# Side-chain substitutions in a minibinder against a DUF98 protein

The target was a DUF98 domain-containing protein.

Target sequence: MGIFIEDLLNFGNLIDAELEIRLTGEELGKAYPDLNFDIRDGILRILTRKKVLFMSKSQEIRLSDADCTVRKDRETSRQWAFFKMLSRDGLEQVQKLEGFSREGEYLGIDVMKAVVLTDTYEKIPRQFRDKLLISRCKIGRDYLSVFFRFEK

Starting binder: EDLAERVFRYVLRVIEEEGDKGSELAKELIEYAKFIYEQYKSGKMSKEDVLFQLYIVYKFFKANNQ

Here is the predicted structure of the unmutated complex.
């Protein structure tokens, strides 16, 4: 009897956890092959190259999850996550790319483009996928966490 | 004992107790949960996969029931 109660408590904690899909920089790069992503210690870096005369110069946008917001575009159903920019070197190029949007100090990213490529997403039965809404994002040590809830 | 079996029974109990009597949603989710659990028992679905699928069923039920 005590073992059963303990198992229910452990399962209850697991069941209450938000649905989470983790994205590595490599997985983000699969969704956006013209860019390189590095995730390290709570910072998401977008690496680009700028051609200057006869050489290439590396540029870097650094993103934090401070005051991160999420939004679903009503018309396209596209889901955006907006990350605060700590540096903007390369922003001119990136903000023009499909799947990116600038709003003030924030860079919006269509993270669902990467989420749909993950093994975890593929395991969600198709009848449930259309009801997934991003609830929040968090930049971890070496991955971006995308959390979901089901739309009513 | 078997975590997958415990989770399966818990999910069914929640849907049966909290679902509206005669609810099409509850009936469809119960039938689906039974199907994926049988896939696990027959060896066609891993323990990790059936746990994930039961978790999805549970979360969907809670979001859409009442």
């Amino acid at each position: 009897m005590g073992i059963f109660i303990e198992d229910l408590l452990n399962f209850g904690n697991l069941i209450d956890a938000e649905l989470e899909i983790r994205l590595t920089g490599e997985e983000l790069g699969k969704a956006y092959p013209d860019l390189n992503f590095d995730i390290r210690d709570g910072i998401l870096r977008i690496l680009t190259r700028k051609k200057v005369l006869f050489m290439s110069k590396s540029q870097e946008i650094r993103l934090s999850d401070a005051d991160c917001t999420v939004r679903k575009d009503r018309e396209t159903s596209r889901q955006w996550a907006f990350f605060k920019m700590l540096s903007r070197d390369g922003l001119e190029q990136v903000q023009k790319l499909e799947g990116f949007s600038r709003e003030g100090e924030y860079l919006g990213i269509d993270v669902m483009k990467a989420v749909v490529l993950t093994d975890t997403y593929e395991k969600i039965p198709r009848q449930f996928r259309d009801k997934l809404l991003i609830s929040r994002c968090k930049i971890g040590r070496d991955y971006l966490s995308v959390f979901f809830r089901f739309e009513k | 004992e078997d975590l997958a079996e415990r989770v399966f029974r818990y999910v069914l109990r929640v849907i049966e107790e909290e679902g509206d009597k005669g609810s099409e949603l509850a009936k469809e989710l119960i039938e689906y949960a039974k199907f994926i659990y049988e896939q696990y028992k027959s060896g066609k679905m891993s323990k990790e996969d059936v746990l994930f699928q039961l978790y999805i069923v549970y979360k969907f039920f809670k979001a859409n029931n009442q």

All structures and binding effects here were predicted by computation, and none was measured.

## Around the target's Phe128 and Phe150

Trial 1 made Tyr32→Gln/Ile56→Pro in the starting binder, the first template. Tyr32 had rested on target Pro125 and Phe128, and Ile56 on target Leu19, Phe128 and Phe150. By the model's account, the pair likely diminished binding greatly. No reliable complex emerged; proline may have disrupted the binder's third helix, though neither substitution was isolated.

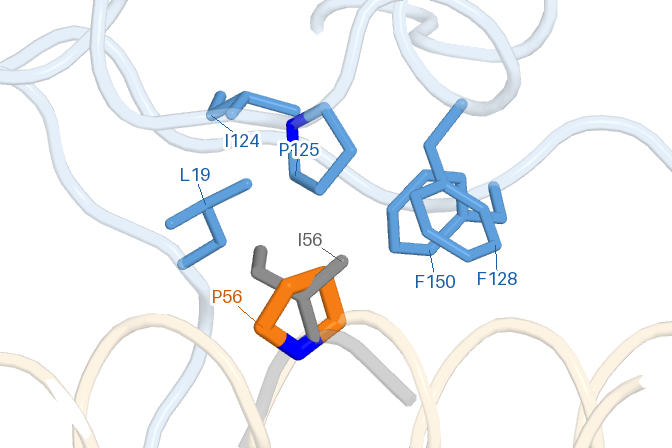
Ile56→Pro overlaid on the template's pose (old side chain gray, new orange), with target Leu19, Phe128 and Phe150 in blue. Here and below, any dashes link polar atoms that lie close in one sampled model; some don't hold up in repeat predictions, and the text doesn't count them.

Trial 2, Phe60→Gln, replaced a third-helix ring lying against target Phe128, Lys131 and Phe150. It appeared highly detrimental to predicted binding. The binder could not be placed with confidence, probably because a polar amide suited this aromatic patch poorly.

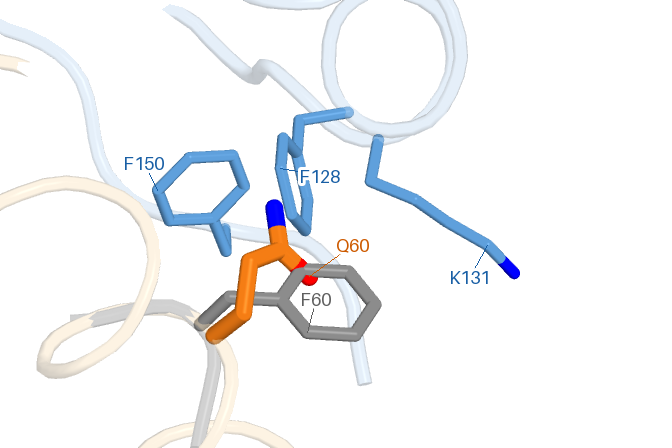
Phe60→Gln overlaid on the template's pose, beside target Phe128, Lys131 and Phe150.

Trial 3, Lys59→Leu/Phe60→Tyr, changed that ring and its neighbor, which had touched target Phe150 and hydrogen-bonded to the target's Ile15 backbone. The computed call was neutral, so the template stayed. Tyr60 kept the ring's partners, suggesting that another aromatic could serve, while Leu59 met target Ala17, Leu19 and Phe150. The binder shifted, gaining packing elsewhere but losing the hydrogen bonds from its Gln53 and Tyr55.

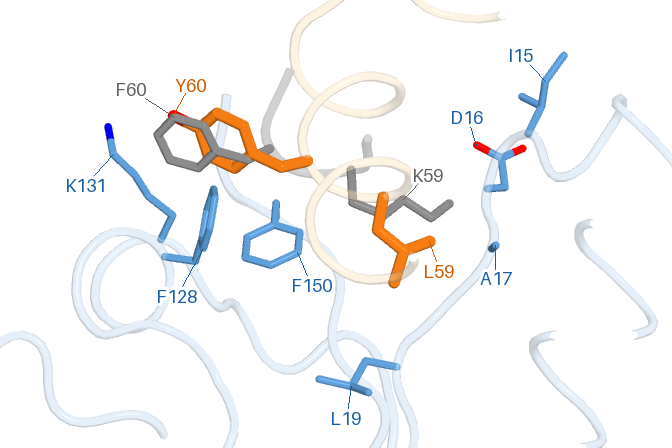
Lys59→Leu/Phe60→Tyr with target Ile15, Ala17, Leu19, Phe128, Lys131 and Phe150.

## The target's Lys123 region and the binder's third helix

Trial 4 was Val7→Ala/Gln53→Leu. Val7, in the first helix, had touched target Phe11; Gln53 had touched target Pro125 and hydrogen-bonded to the target's Lys123 backbone. According to the model, the pair likely had little effect on binding, and it was dropped. Both packing contacts survived, and the lost hydrogen bond seemed dispensable in this setting.

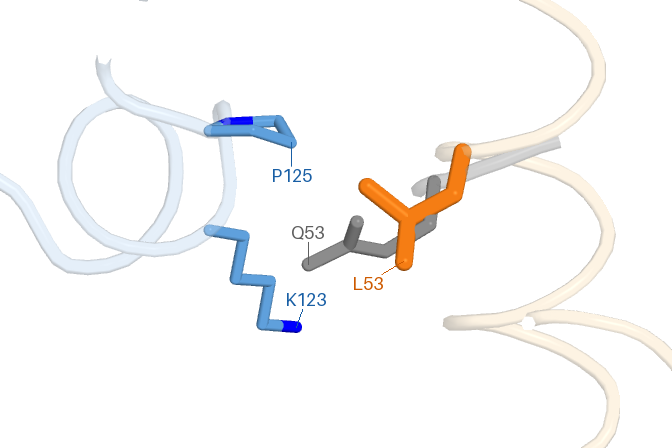
Gln53→Leu with target Lys123 and Pro125.

Trial 5, Phe52→His/Phe60→Leu, altered one ring nestled among target Leu19, Thr120, Lys123 and Ile124, and another on the aromatic patch. In the prediction it appeared detrimental to binding. The binder's placement became uncertain. Histidine is more polar and leucine offers no flat face, so either could have weakened the packing.

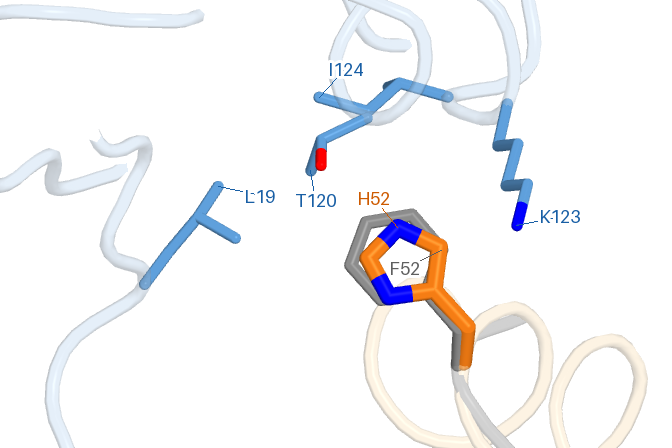
Phe52→His overlaid on the template's pose, among target Leu19, Thr120, Lys123 and Ile124.

Trial 6, Lys47→Arg/Leu54→Phe, involved two third-helix residues with no consistent hold on the target. The predicted effect on binding was favorable, and this became the template. Neither new residue made lasting contact either, so the interface did not explain the gain. An effect on the binder's own fold was one possibility.

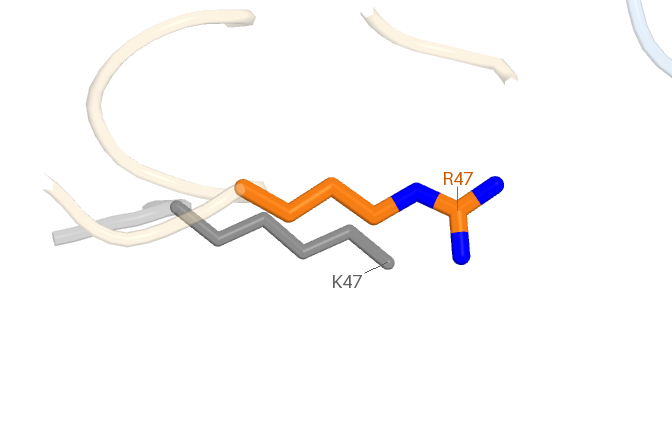
Lys47→Arg, with no target residue near enough to draw.

## The binder's termini and Tyr55

Trial 7, Gln66→Asn, shortened the binder's C-terminal side chain, which had leaned on target Lys152. The model suggested that binding was likely unchanged, and the template stood. Asn66 made a backbone hydrogen bond with that lysine, perhaps an even trade at a flexible chain end.

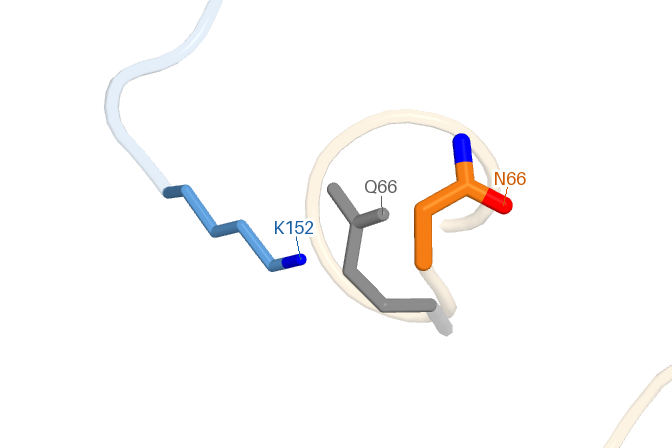
Gln66→Asn with target Lys152.

Trial 8 was Glu1→Met/Tyr55→Lys. Glu1 had no regular partner, whereas Tyr55 had packed against target Leu14, Ile15 and Leu19 and hydrogen-bonded to the backbone of target Ala17 and Leu19. The pair appeared inconsequential for predicted binding and was set aside. Met1 stayed free and Lys55 kept only the Leu19 packing. Small rearrangements, including binder Ile56 reaching target Ile124, may have compensated.

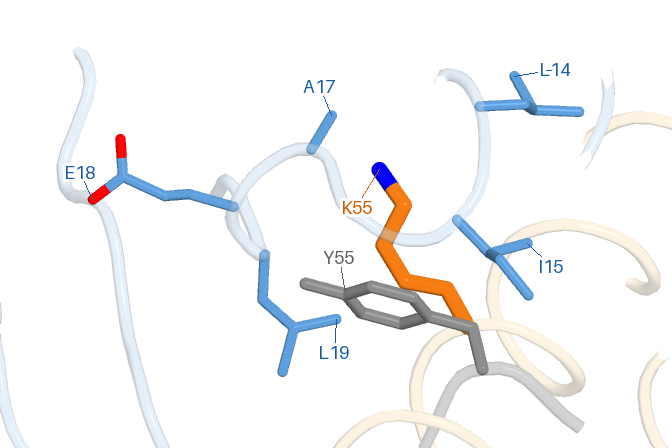
Tyr55→Lys with target Leu14, Ile15, Ala17 and Leu19.

Trial 9, Asn64→Gln, lengthened a residue late in the third helix that had only grazed target Glu151 and Lys152. The computed call on binding was favorable, making this the template. Gln64 hydrogen-bonded to the Glu151 backbone and lay against Lys152, while binder Ile56 picked up target Ile124. The extra methylene probably brought the same amide chemistry within bonding distance.

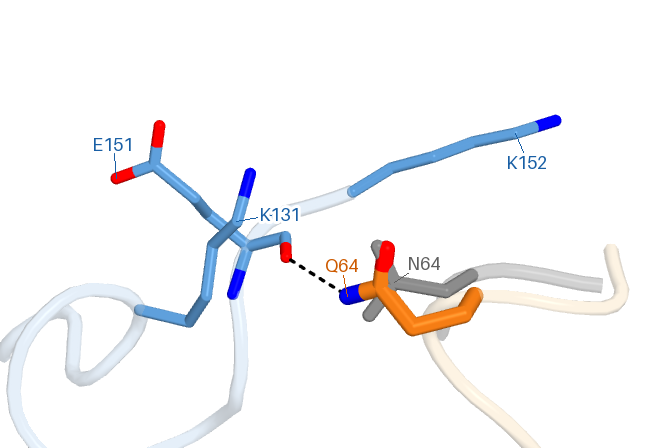
Asn64→Gln with target Lys131, Glu151 and Lys152.

Trial 10, Tyr10→Arg/Tyr55→Phe, replaced a first-helix ring then touching target Leu8 and removed the hydroxyl from the backbone-bonding Tyr55. Going by the model, binding likely stayed about the same, and neither substitution was kept. The binder shifted, with Arg10 on target Phe11 and Phe55 against target Leu8, Leu14, Ala17, Glu18 and Leu19. Broader packing may have offset the missing hydrogen bonds.

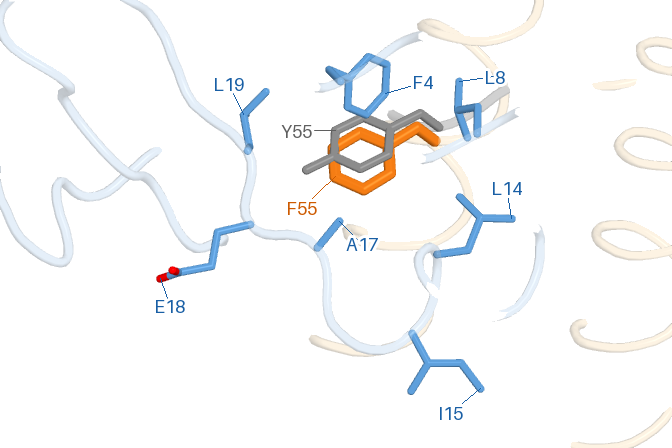
Tyr55→Phe with target Leu8, Leu14, Ala17, Glu18 and Leu19.

## The binder's Phe52 and first helix

Trial 11, Phe52→Asn/Gln53→Leu, changed the ring between target Leu19 and Ile124, along with the amide bonded to the target's Lys123 backbone. It appeared severely detrimental to modelled binding. No dependable arrangement was found. Small, polar asparagine may have left the ring's site unfilled, but Leu53 could also have contributed.

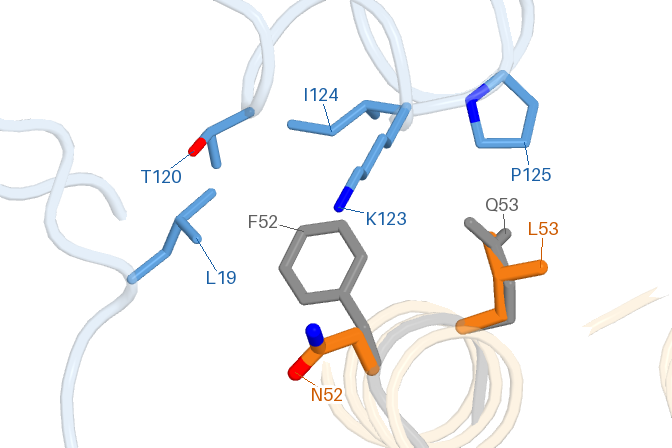
Phe52→Asn/Gln53→Leu overlaid on the template's pose, near target Leu19, Thr120, Lys123, Ile124 and Pro125.

Trial 12, Arg6→Trp/Phe52→Tyr, revisited that ring and replaced a first-helix arginine that had touched target Phe4 and formed a salt bridge with target Asp7. The predicted verdict was strongly unfavorable. Trp6 met target Leu8, and Tyr52 kept most of the ring's packing while hydrogen-bonding to the target's Thr120 backbone. Losing the salt bridge or burying a hydroxyl may have cost more than the new bond returned.

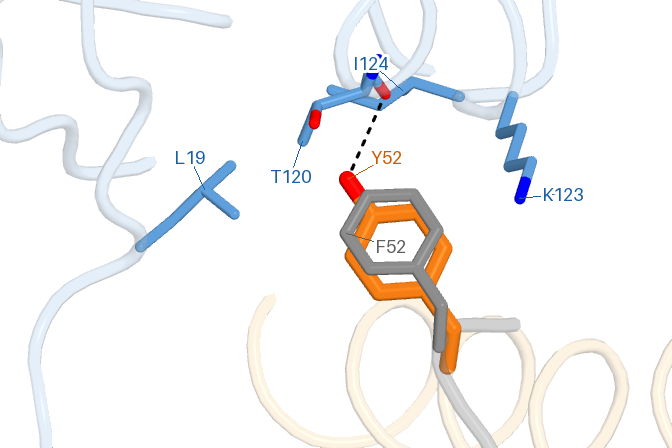
Phe52→Tyr with target Leu19, Thr120, Lys123 and Ile124.

Trial 13, Leu12→Val, trimmed a first-helix residue lacking any persistent target contact. In the model it likely made no difference to binding, and the template was retained. Val12 also stayed off the target, although binder Lys59 gained a hydrogen bond to the target's Ala17 backbone.

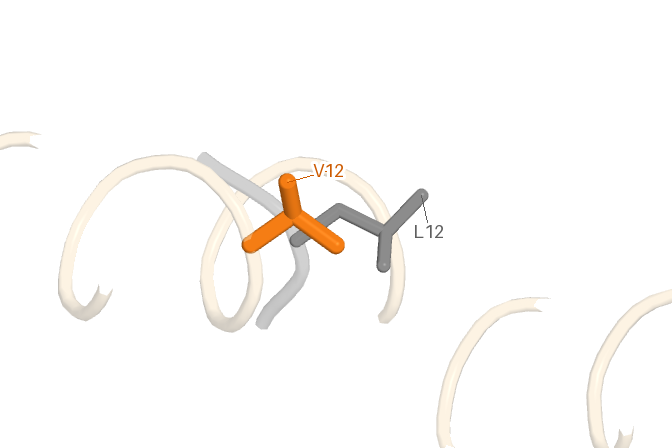
Leu12→Val, with no target residue within drawing range.

## The flanks of the hydrophobic patch

Trial 14 was Asp49→Trp/Tyr55→Ile. Asp49 had formed a salt bridge with target Lys123, and Tyr55 had lain along target Leu14, Ile15 and Leu19. The pair appeared very detrimental to computed binding, leaving no trustworthy complex. Since position 55 had tolerated lysine and phenylalanine, the lost charge pair was a plausible cause, though β-branched isoleucine might have fitted badly too.

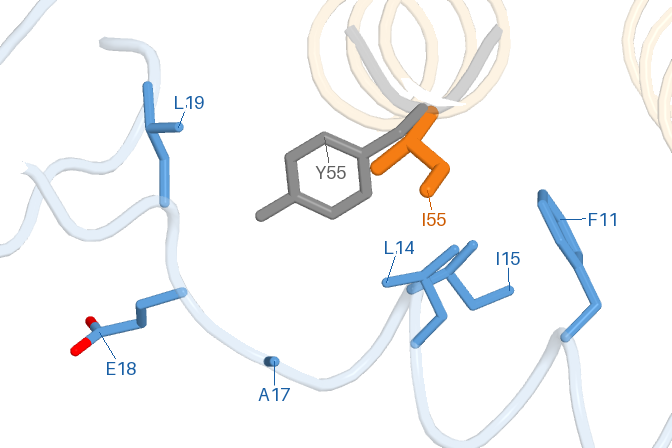
Tyr55→Ile overlaid on the template's pose, near target Leu14, Ile15, Ala17 and Leu19.

Trial 15, Asp49→Trp/Lys59→Trp, replaced the same aspartate and the lysine that had reached target Ile15 and Phe150. The call on predicted binding was strongly unfavorable, and the binding mode was unclear. The shared Trp49 cast further suspicion on trading an acid for a bulky ring, but it was never tried alone.

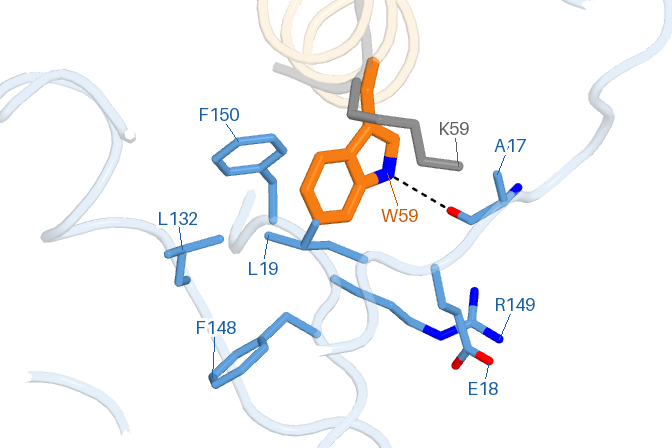
Lys59→Trp with target Ala17, Leu19, Phe148 and Phe150.

Trial 16, Tyr32→Phe/Lys59→Arg, changed that lysine and the second-helix ring on target Pro125 and Phe128. From what the model said, the pair likely enhanced binding, and it became the template. Phe32 kept both partners, so the hydroxyl seemed unnecessary. Arg59 lay against target Asp16 and Phe150 and hydrogen-bonded to the Asp16 backbone. Its broad, positive guanidinium may have suited that acidic spot, although the credit could not be divided.

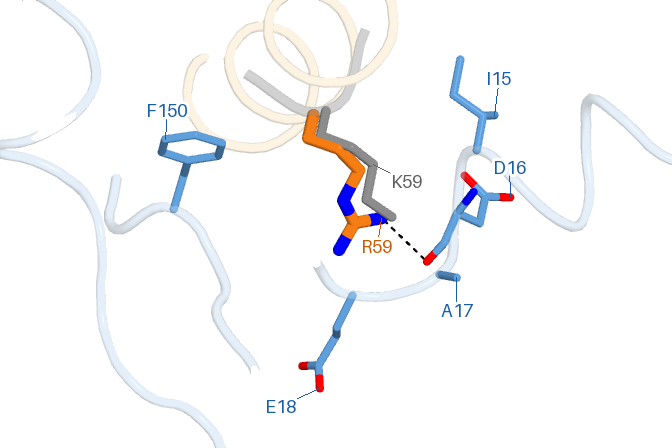
Lys59→Arg with target Ile15, Asp16 and Phe150.

Trial 17, Phe32→Thr/Arg59→Ile, put shorter, β-branched residues at those same contacts. It appeared detrimental to predicted binding. Thr32 held only target Phe128, and Ile59 only target Phe150. The binder shifted, and its Val7 and Tyr55 lost contacts too, suggesting that the longer side chains had helped position it.

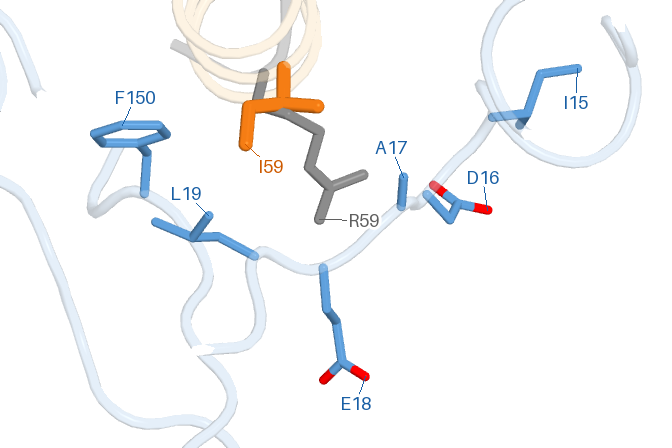
Arg59→Ile with target Ile15, Asp16, Leu19 and Phe150.

Trial 18 made Gln53→Leu alone, where glutamine had touched target Pro125 and bonded to the target's Lys123 backbone. The computed call on binding was strongly unfavorable, with no convincing docked structure. This substitution had been tolerated alongside Val7→Ala in trial 4, so the hydrogen bond's importance may have depended on the surrounding sequence. The contacts did not explain the difference.

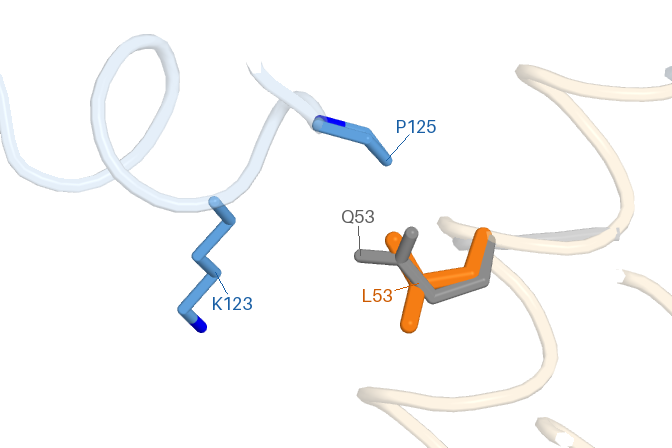
Gln53→Leu overlaid on the template's pose, beside target Lys123 and Pro125.

## The whole interface

The best design came from trial 16. It carried Tyr32→Phe/Lys47→Arg/Leu54→Phe/Lys59→Arg/Asn64→Gln and was predicted to bind far better than the start, with a confidently modelled interface.

Final binder: EDLAERVFRYVLRVIEEEGDKGSELAKELIEFAKFIYEQYKSGKMSREDVLFQFYIVYRFFKAQNQ

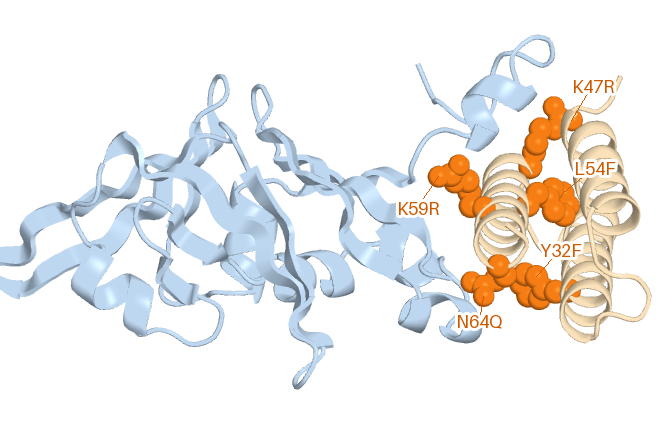
The final complex, with the target pale blue, the binder pale orange and the substituted side chains as orange spheres.

The predictions favored a hydrophobic center: binder Phe52 between target Leu19 and Ile124, Ile56 and an aromatic residue at 60 against target Phe128 and Phe150, and a ring at 32 over target Pro125. Around it they favored polar side chains with enough reach: Asp49 for the charge of target Lys123, and Gln53, Arg59 and Gln64 for the backbones of target Lys123, Asp16 and Glu151, respectively. Binder position 55 was more forgiving, and Arg47 with Phe54 helped without steady target contact.

The predictions argued against glutamine at 60 and, in the final sequence, leucine at 53. On the weaker evidence of paired substitutions, they also discouraged proline in the third helix, tryptophan at 49 and replacing Phe52, even with tyrosine.